The target was a PadR family transcriptional regulator from the Terrabacteria group.

Target sequence: MQAQMKRGLLDVCVLAALAHGDSYGYQIIKDVPQTLALSESTLYPILRRLSKQGALREYSKEHNGRLRKYYSLTDEGRQQLQSFAADADQIEDVLNYVREGARR

Starting antibody Fv, with its heavy (HC) and light (LC) chains each numbered sequentially: VH: QVQLVQSGAEVKKPGSSVKVSCKASGYNIADEHIHWVRQAPGQGLEWIGYIKLAFRKREYNQNFKDKATITADESTNTAYMELSSLRSEDTAFYFCARGLDTFDYWGQGTTVTVSS VL: DIQLTQSPSSLSASVGDRVTMSCKSSQSLLLIYEGENILAWYQQKPGKAPKLLIYWANVLESGVPSRFSGSGSGTDFTLTISSLQPEDIATYYCHQGYTPVTFGGGTKLEIK

Every structure and outcome here came from computed predictions rather than measurements.

## Mutant 1

We began with K to N at HC position 57 and T to E at LC position 99, and the resulting binder was predicted to be about as tight as the template, our best design so far.

HC K57 had hydrogen-bonded to the backbone of target K30 and V32, while asparagine reached that of K30 and D31. LC E99 turned a hydrogen bond with target K30 into a salt bridge, but LC Y98 left target Y26. These trades may have cancelled, and neither substitution was kept.

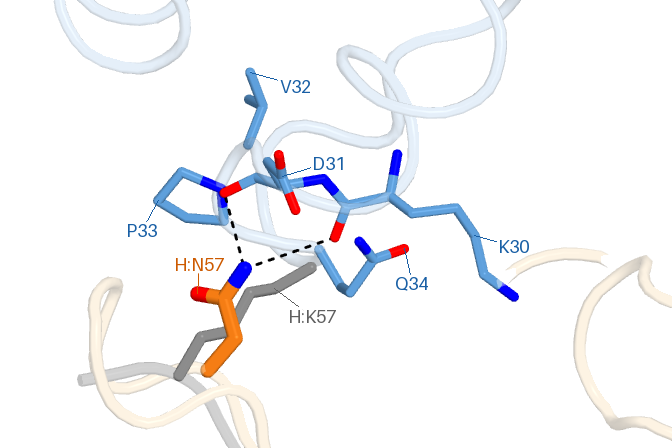
K to N at HC position 57 near target K30 to Q34, with the old side chain gray, the new one orange and the target blue. Dashes in these pictures mark polar contacts in a single prediction; a bond that most other predictions lack is treated as absent in the text.

## Mutant 2

Here's my read on E to I at HC position 59, with E to K at LC position 34 and I to K at LC position 38: probably a large loss in affinity.

No reliable complex emerged. Originally, HC E59 lay against target Q34, LC E34 hydrogen-bonded to target Y44 and the G25 backbone, and LC I38 rested on target Y26. Two added lysines may have been unwelcome near target R68.

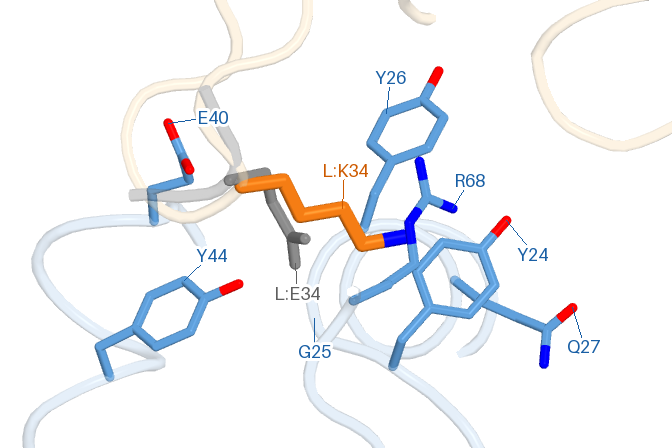
E to K at LC position 34, overlaid on the template's pose, near target G25, Y44 and R68.

## Mutant 3

So here was the deal with F to D at HC position 55 and G to N at LC position 35: predicted binding was far worse.

HC F55 had covered target A17, H20 and D31, whereas LC G35 had no steady partner. The pose became uncertain, but aspartate plausibly repelled target D31.

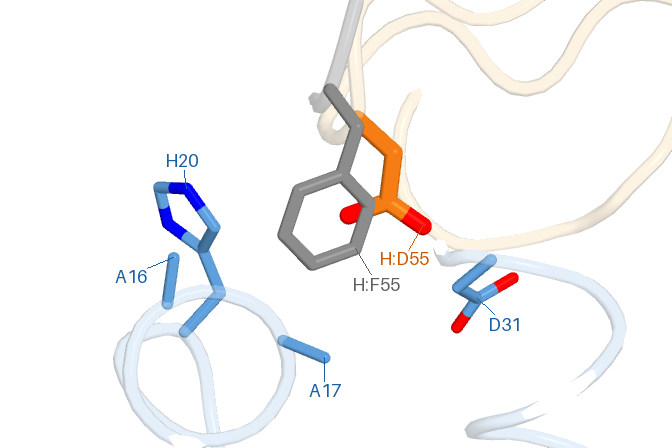
F to D at HC position 55, near target A17, H20 and D31.

## Mutant 4

Next came three LC substitutions, Y to W at position 33, E to K at position 34 and T to N at position 99, giving a far looser binder in the prediction.

LC Y33 had nestled against target E40, S41 and Y44, and LC T99 had hydrogen-bonded to target K30. Their replacements could not be placed reliably. Lysine at LC position 34, shared with mutant 2, was a suspect, though never tested alone.

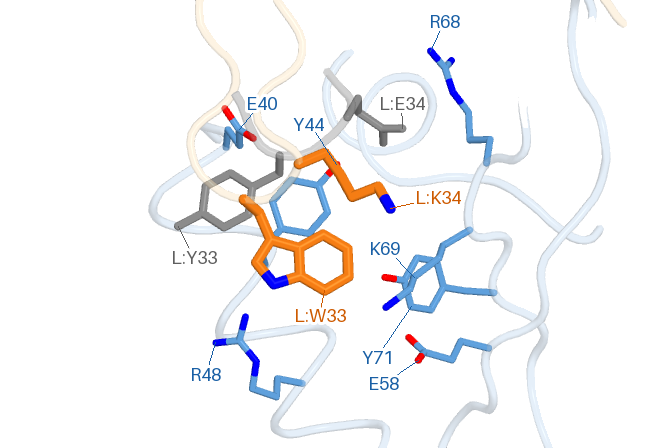
Y to W at LC position 33 and E to K at LC position 34, near target E40, Y44 and R68.

## Mutant 5

My read on K to R at HC position 57 with E to P at LC position 36 was a probable loss in affinity.

Arginine preserved the charge, but proline removed a salt bridge to target R66 and may have constrained the LC's first binding loop. Without a trustworthy pose, the cause stayed open.

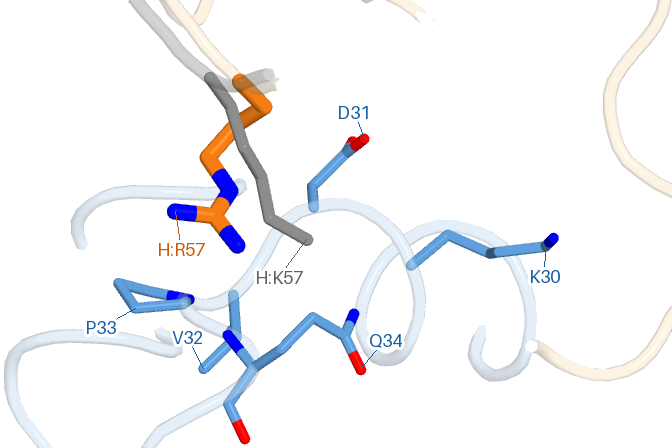
K to R at HC position 57, near target K30 to Q34.

## Mutant 6

With H to Y at HC position 33 and K to Y at HC position 57, the mutant was predicted to bind better.

HC H33 had only grazed target K30 and D31. The longer tyrosine hydrogen-bonded to both backbones and the D31 side chain, and leaned on K30. HC Y57 shifted to target P33 and the Q34 backbone, while HC K52 lost its salt bridge to target D31. The new hydrogen bonds may have outweighed that loss, and this pair became the template.

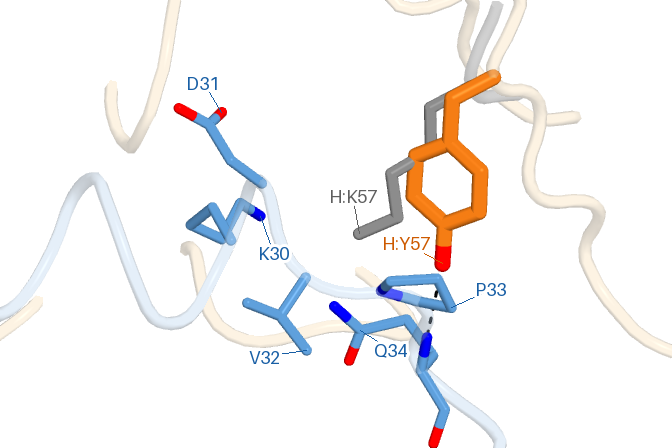
K to Y at HC position 57, near target K30 to Q34.

## Mutant 7

We then evaluated L to E at HC position 100 with Y to L at LC position 98, and the modelled binding was far looser.

HC L100 had sat among target Y26, Q27 and K30, with LC Y98 also against Y26. No dependable pose remained. Burying a charge beside that ring while removing an aromatic partner was probably costly.

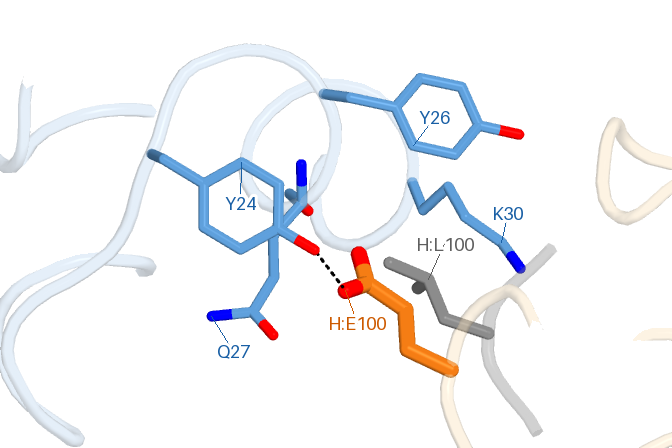
L to E at HC position 100, near target Y24, Y26, Q27 and K30.

## Mutant 8

For F to H at HC position 55 and Y to V at LC position 98, my read was a likely drop in affinity.

Histidine still touched target H20 and D31, even adding a hydrogen bond to D31. LC V98 made a backbone hydrogen bond to target K30 but gave up Y26, and LC E34 sat close to the like-charged target E40. Extra hydrogen bonds apparently could not compensate.

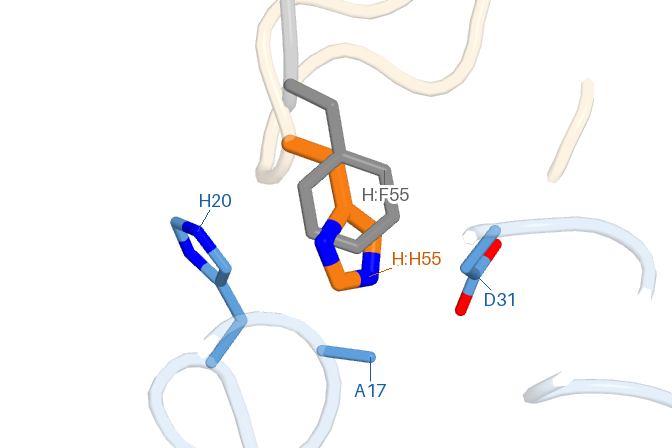
F to H at HC position 55, near target A17, H20 and D31.

## Mutant 9

Here was the deal with F to V at HC position 55, Y to K at HC position 57 and G to S at LC position 97: computed binding improved.

Valine kept the contacts with target H20 and D31. The restored lysine regained the target's K30 and V32 backbone, and serine added a hydrogen bond to target Y26, though glycine's bond to K30 went. HC K52 recovered its salt bridge, and HC D101 engaged target Y24 and R68. No single substitution could claim the credit, and all three joined HC Y33 in the template.

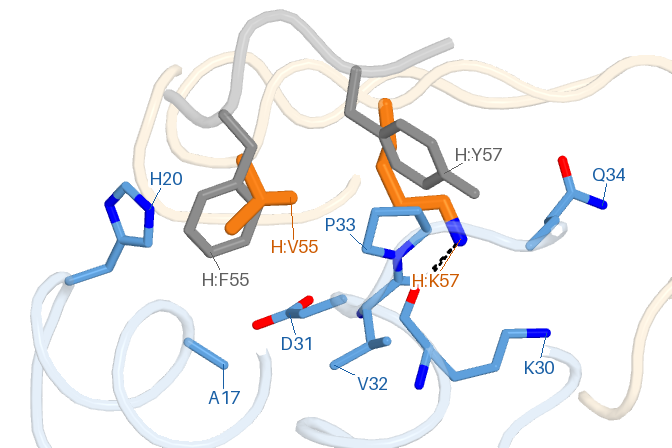
Y to K at HC position 57 and F to V at HC position 55, near target H20, K30, D31 and V32.

## Mutant 10

Three LC substitutions followed, L to E at position 31, V to I at position 59 and E to Y at position 61, and the result was a much looser predicted binder.

LC L31 had lain against target Y26 and E40. Glutamate lost Y26 and put negative charge beside E40, while LC Y33 lost its backbone hydrogen bond there. Repulsion seemed the likeliest cause, since LC position 59 still touched target R66 and LC position 61 had only brushed target N64.

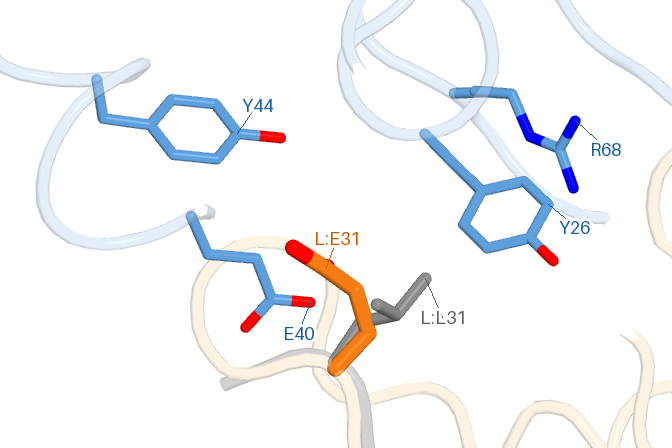
L to E at LC position 31, near target Y26 and E40.

## Mutant 11

My read on E to I at LC position 36 was a probable gain in affinity.

The salt bridge to target R66 gave way to packing against target R68. Nearby, the LC G35 backbone hydrogen-bonded to target R66 and LC W56 met target H63, although LC E34 lost its bonds to target G25 and Y44. Arginine has a hydrocarbon stem, and covering it may have been worth more than an exposed charge pair. This mutant became the template.

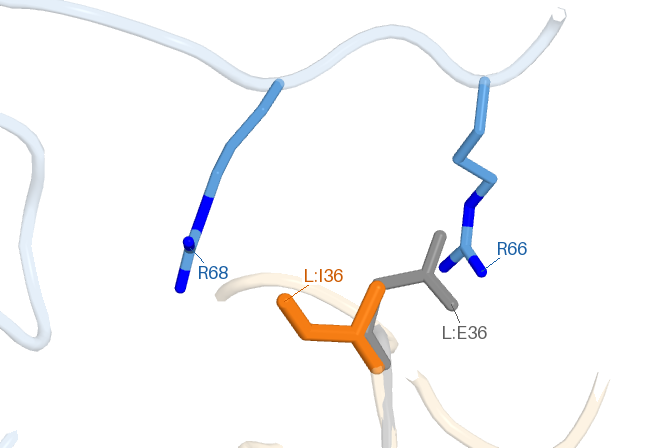
E to I at LC position 36, near target R66 and R68.

## Mutant 12

With F to L at HC position 103, N to D at LC position 58 and P to G at LC position 100, predicted binding stayed about the same.

LC D58 turned a glancing contact with target R66 into a salt bridge, while the other two positions hardly met the target. LC Y98 left target Y26 and LC T99 lost target K30, perhaps offsetting the gain. The template stood.

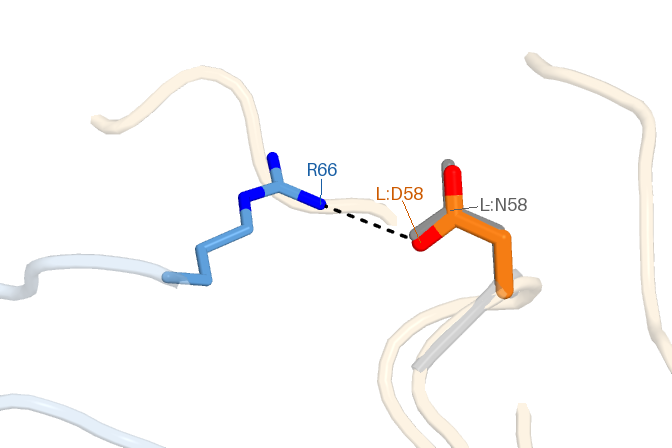
N to D at LC position 58, near target R66.

## Mutant 13

We next evaluated I to L at HC position 34, again with N to D at LC position 58 and P to G at LC position 100, and it was modelled to bind about as tightly as the template.

Only the aspartate steadily touched the target, again pairing with R66. LC Y55 and LC S62 lost hydrogen bonds to target N64, and LC Y98 again left Y26. Nothing was carried forward.

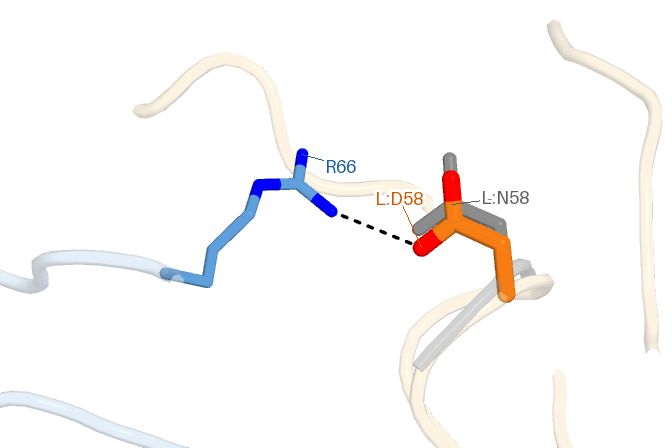
N to D at LC position 58, beside target R66.

## Mutant 14

My read on I to L at HC position 34 alone was probably no real difference in affinity.

Neither side chain had a steady target contact, so this conservative swap had little to alter, and isoleucine stayed.

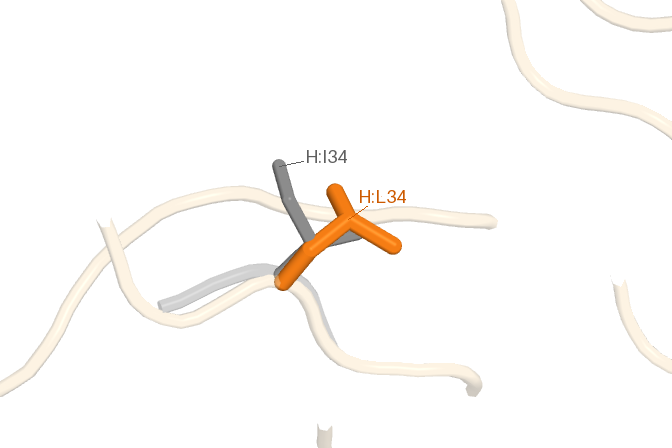
I to L at HC position 34, with no target residue close enough to draw.

## Mutant 15

So here was the deal with K to T at HC position 52: predicted binding fell sharply.

Short, neutral threonine lost the salt bridge to target D31. HC K57 also slipped off D31, and HC D101 left target Y24. This lone substitution suggested that the lysine steadied the surrounding interface in this template.

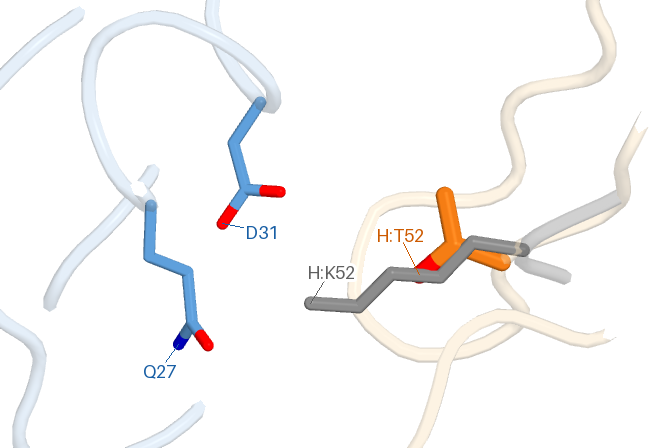
K to T at HC position 52, near target Q27 and D31.

## Mutant 16

With I to V at LC position 36, the resulting binder was predicted to be looser than the template.

One carbon shorter, valine lost target R68 and only skimmed R66, while LC E34 lost a hydrogen bond to the target's Y26 backbone. Reach apparently mattered as well as hydrophobicity.

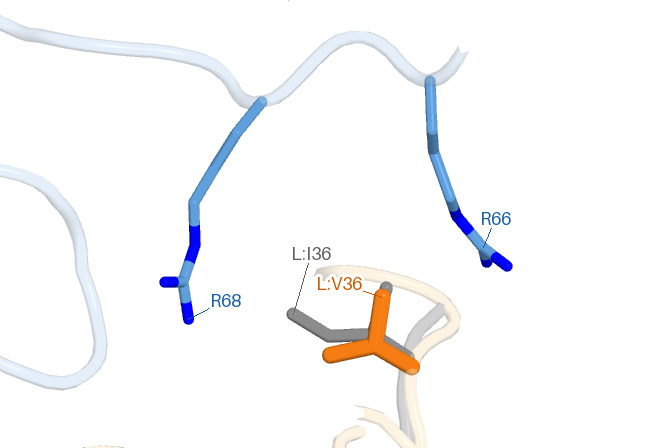
I to V at LC position 36, near target R66 and R68.

## Across the mutants

The best design was mutant 11, predicted to bind far better than the start. It carried H to Y at HC position 33, F to V at HC position 55, E to I at LC position 36 and G to S at LC position 97.

Its sequence: VH: QVQLVQSGAEVKKPGSSVKVSCKASGYNIADEYIHWVRQAPGQGLEWIGYIKLAVRKREYNQNFKDKATITADESTNTAYMELSSLRSEDTAFYFCARGLDTFDYWGQGTTVTVSS VL: DIQLTQSPSSLSASVGDRVTMSCKSSQSLLLIYEGINILAWYQQKPGKAPKLLIYWANVLESGVPSRFSGSGSGTDFTLTISSLQPEDIATYYCHQSYTPVTFGGGTKLEIK

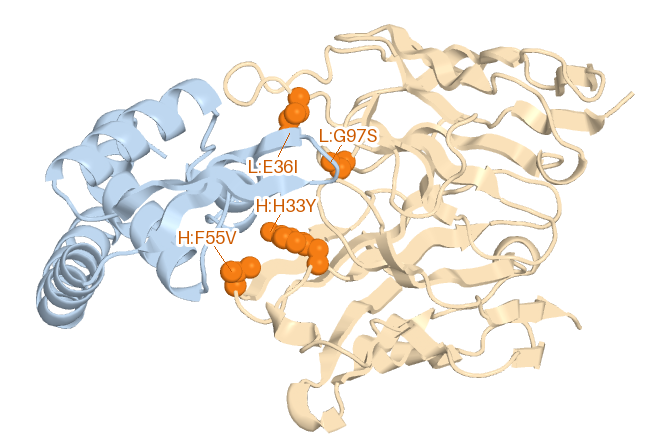
The final complex, with the target pale blue, the binder pale orange and the changed side chains as orange spheres.

Around target K30 and D31, the predictions favored positive charge at HC position 52, hydrogen-bond donors at HC positions 33 and 57, and a nonpolar side chain at HC position 55. Around target Y26, they favored hydrophobic or aromatic cover from HC L100, LC L31, LC I38 and LC Y98, with LC S97 hydrogen-bonding alongside. Target R68 was best served by acidic HC D101 and LC E34, plus a nonpolar side chain with isoleucine's reach at LC position 36.

The clearest things to avoid were losing HC K52 and shortening LC I36. Combined substitutions also cautioned against acids at HC positions 55 and 100 or LC position 31, lysine at LC position 34, and giving up the ring at LC position 98. Mutants that added salt bridges to target K30 or R66 while losing other contacts brought no predicted gain.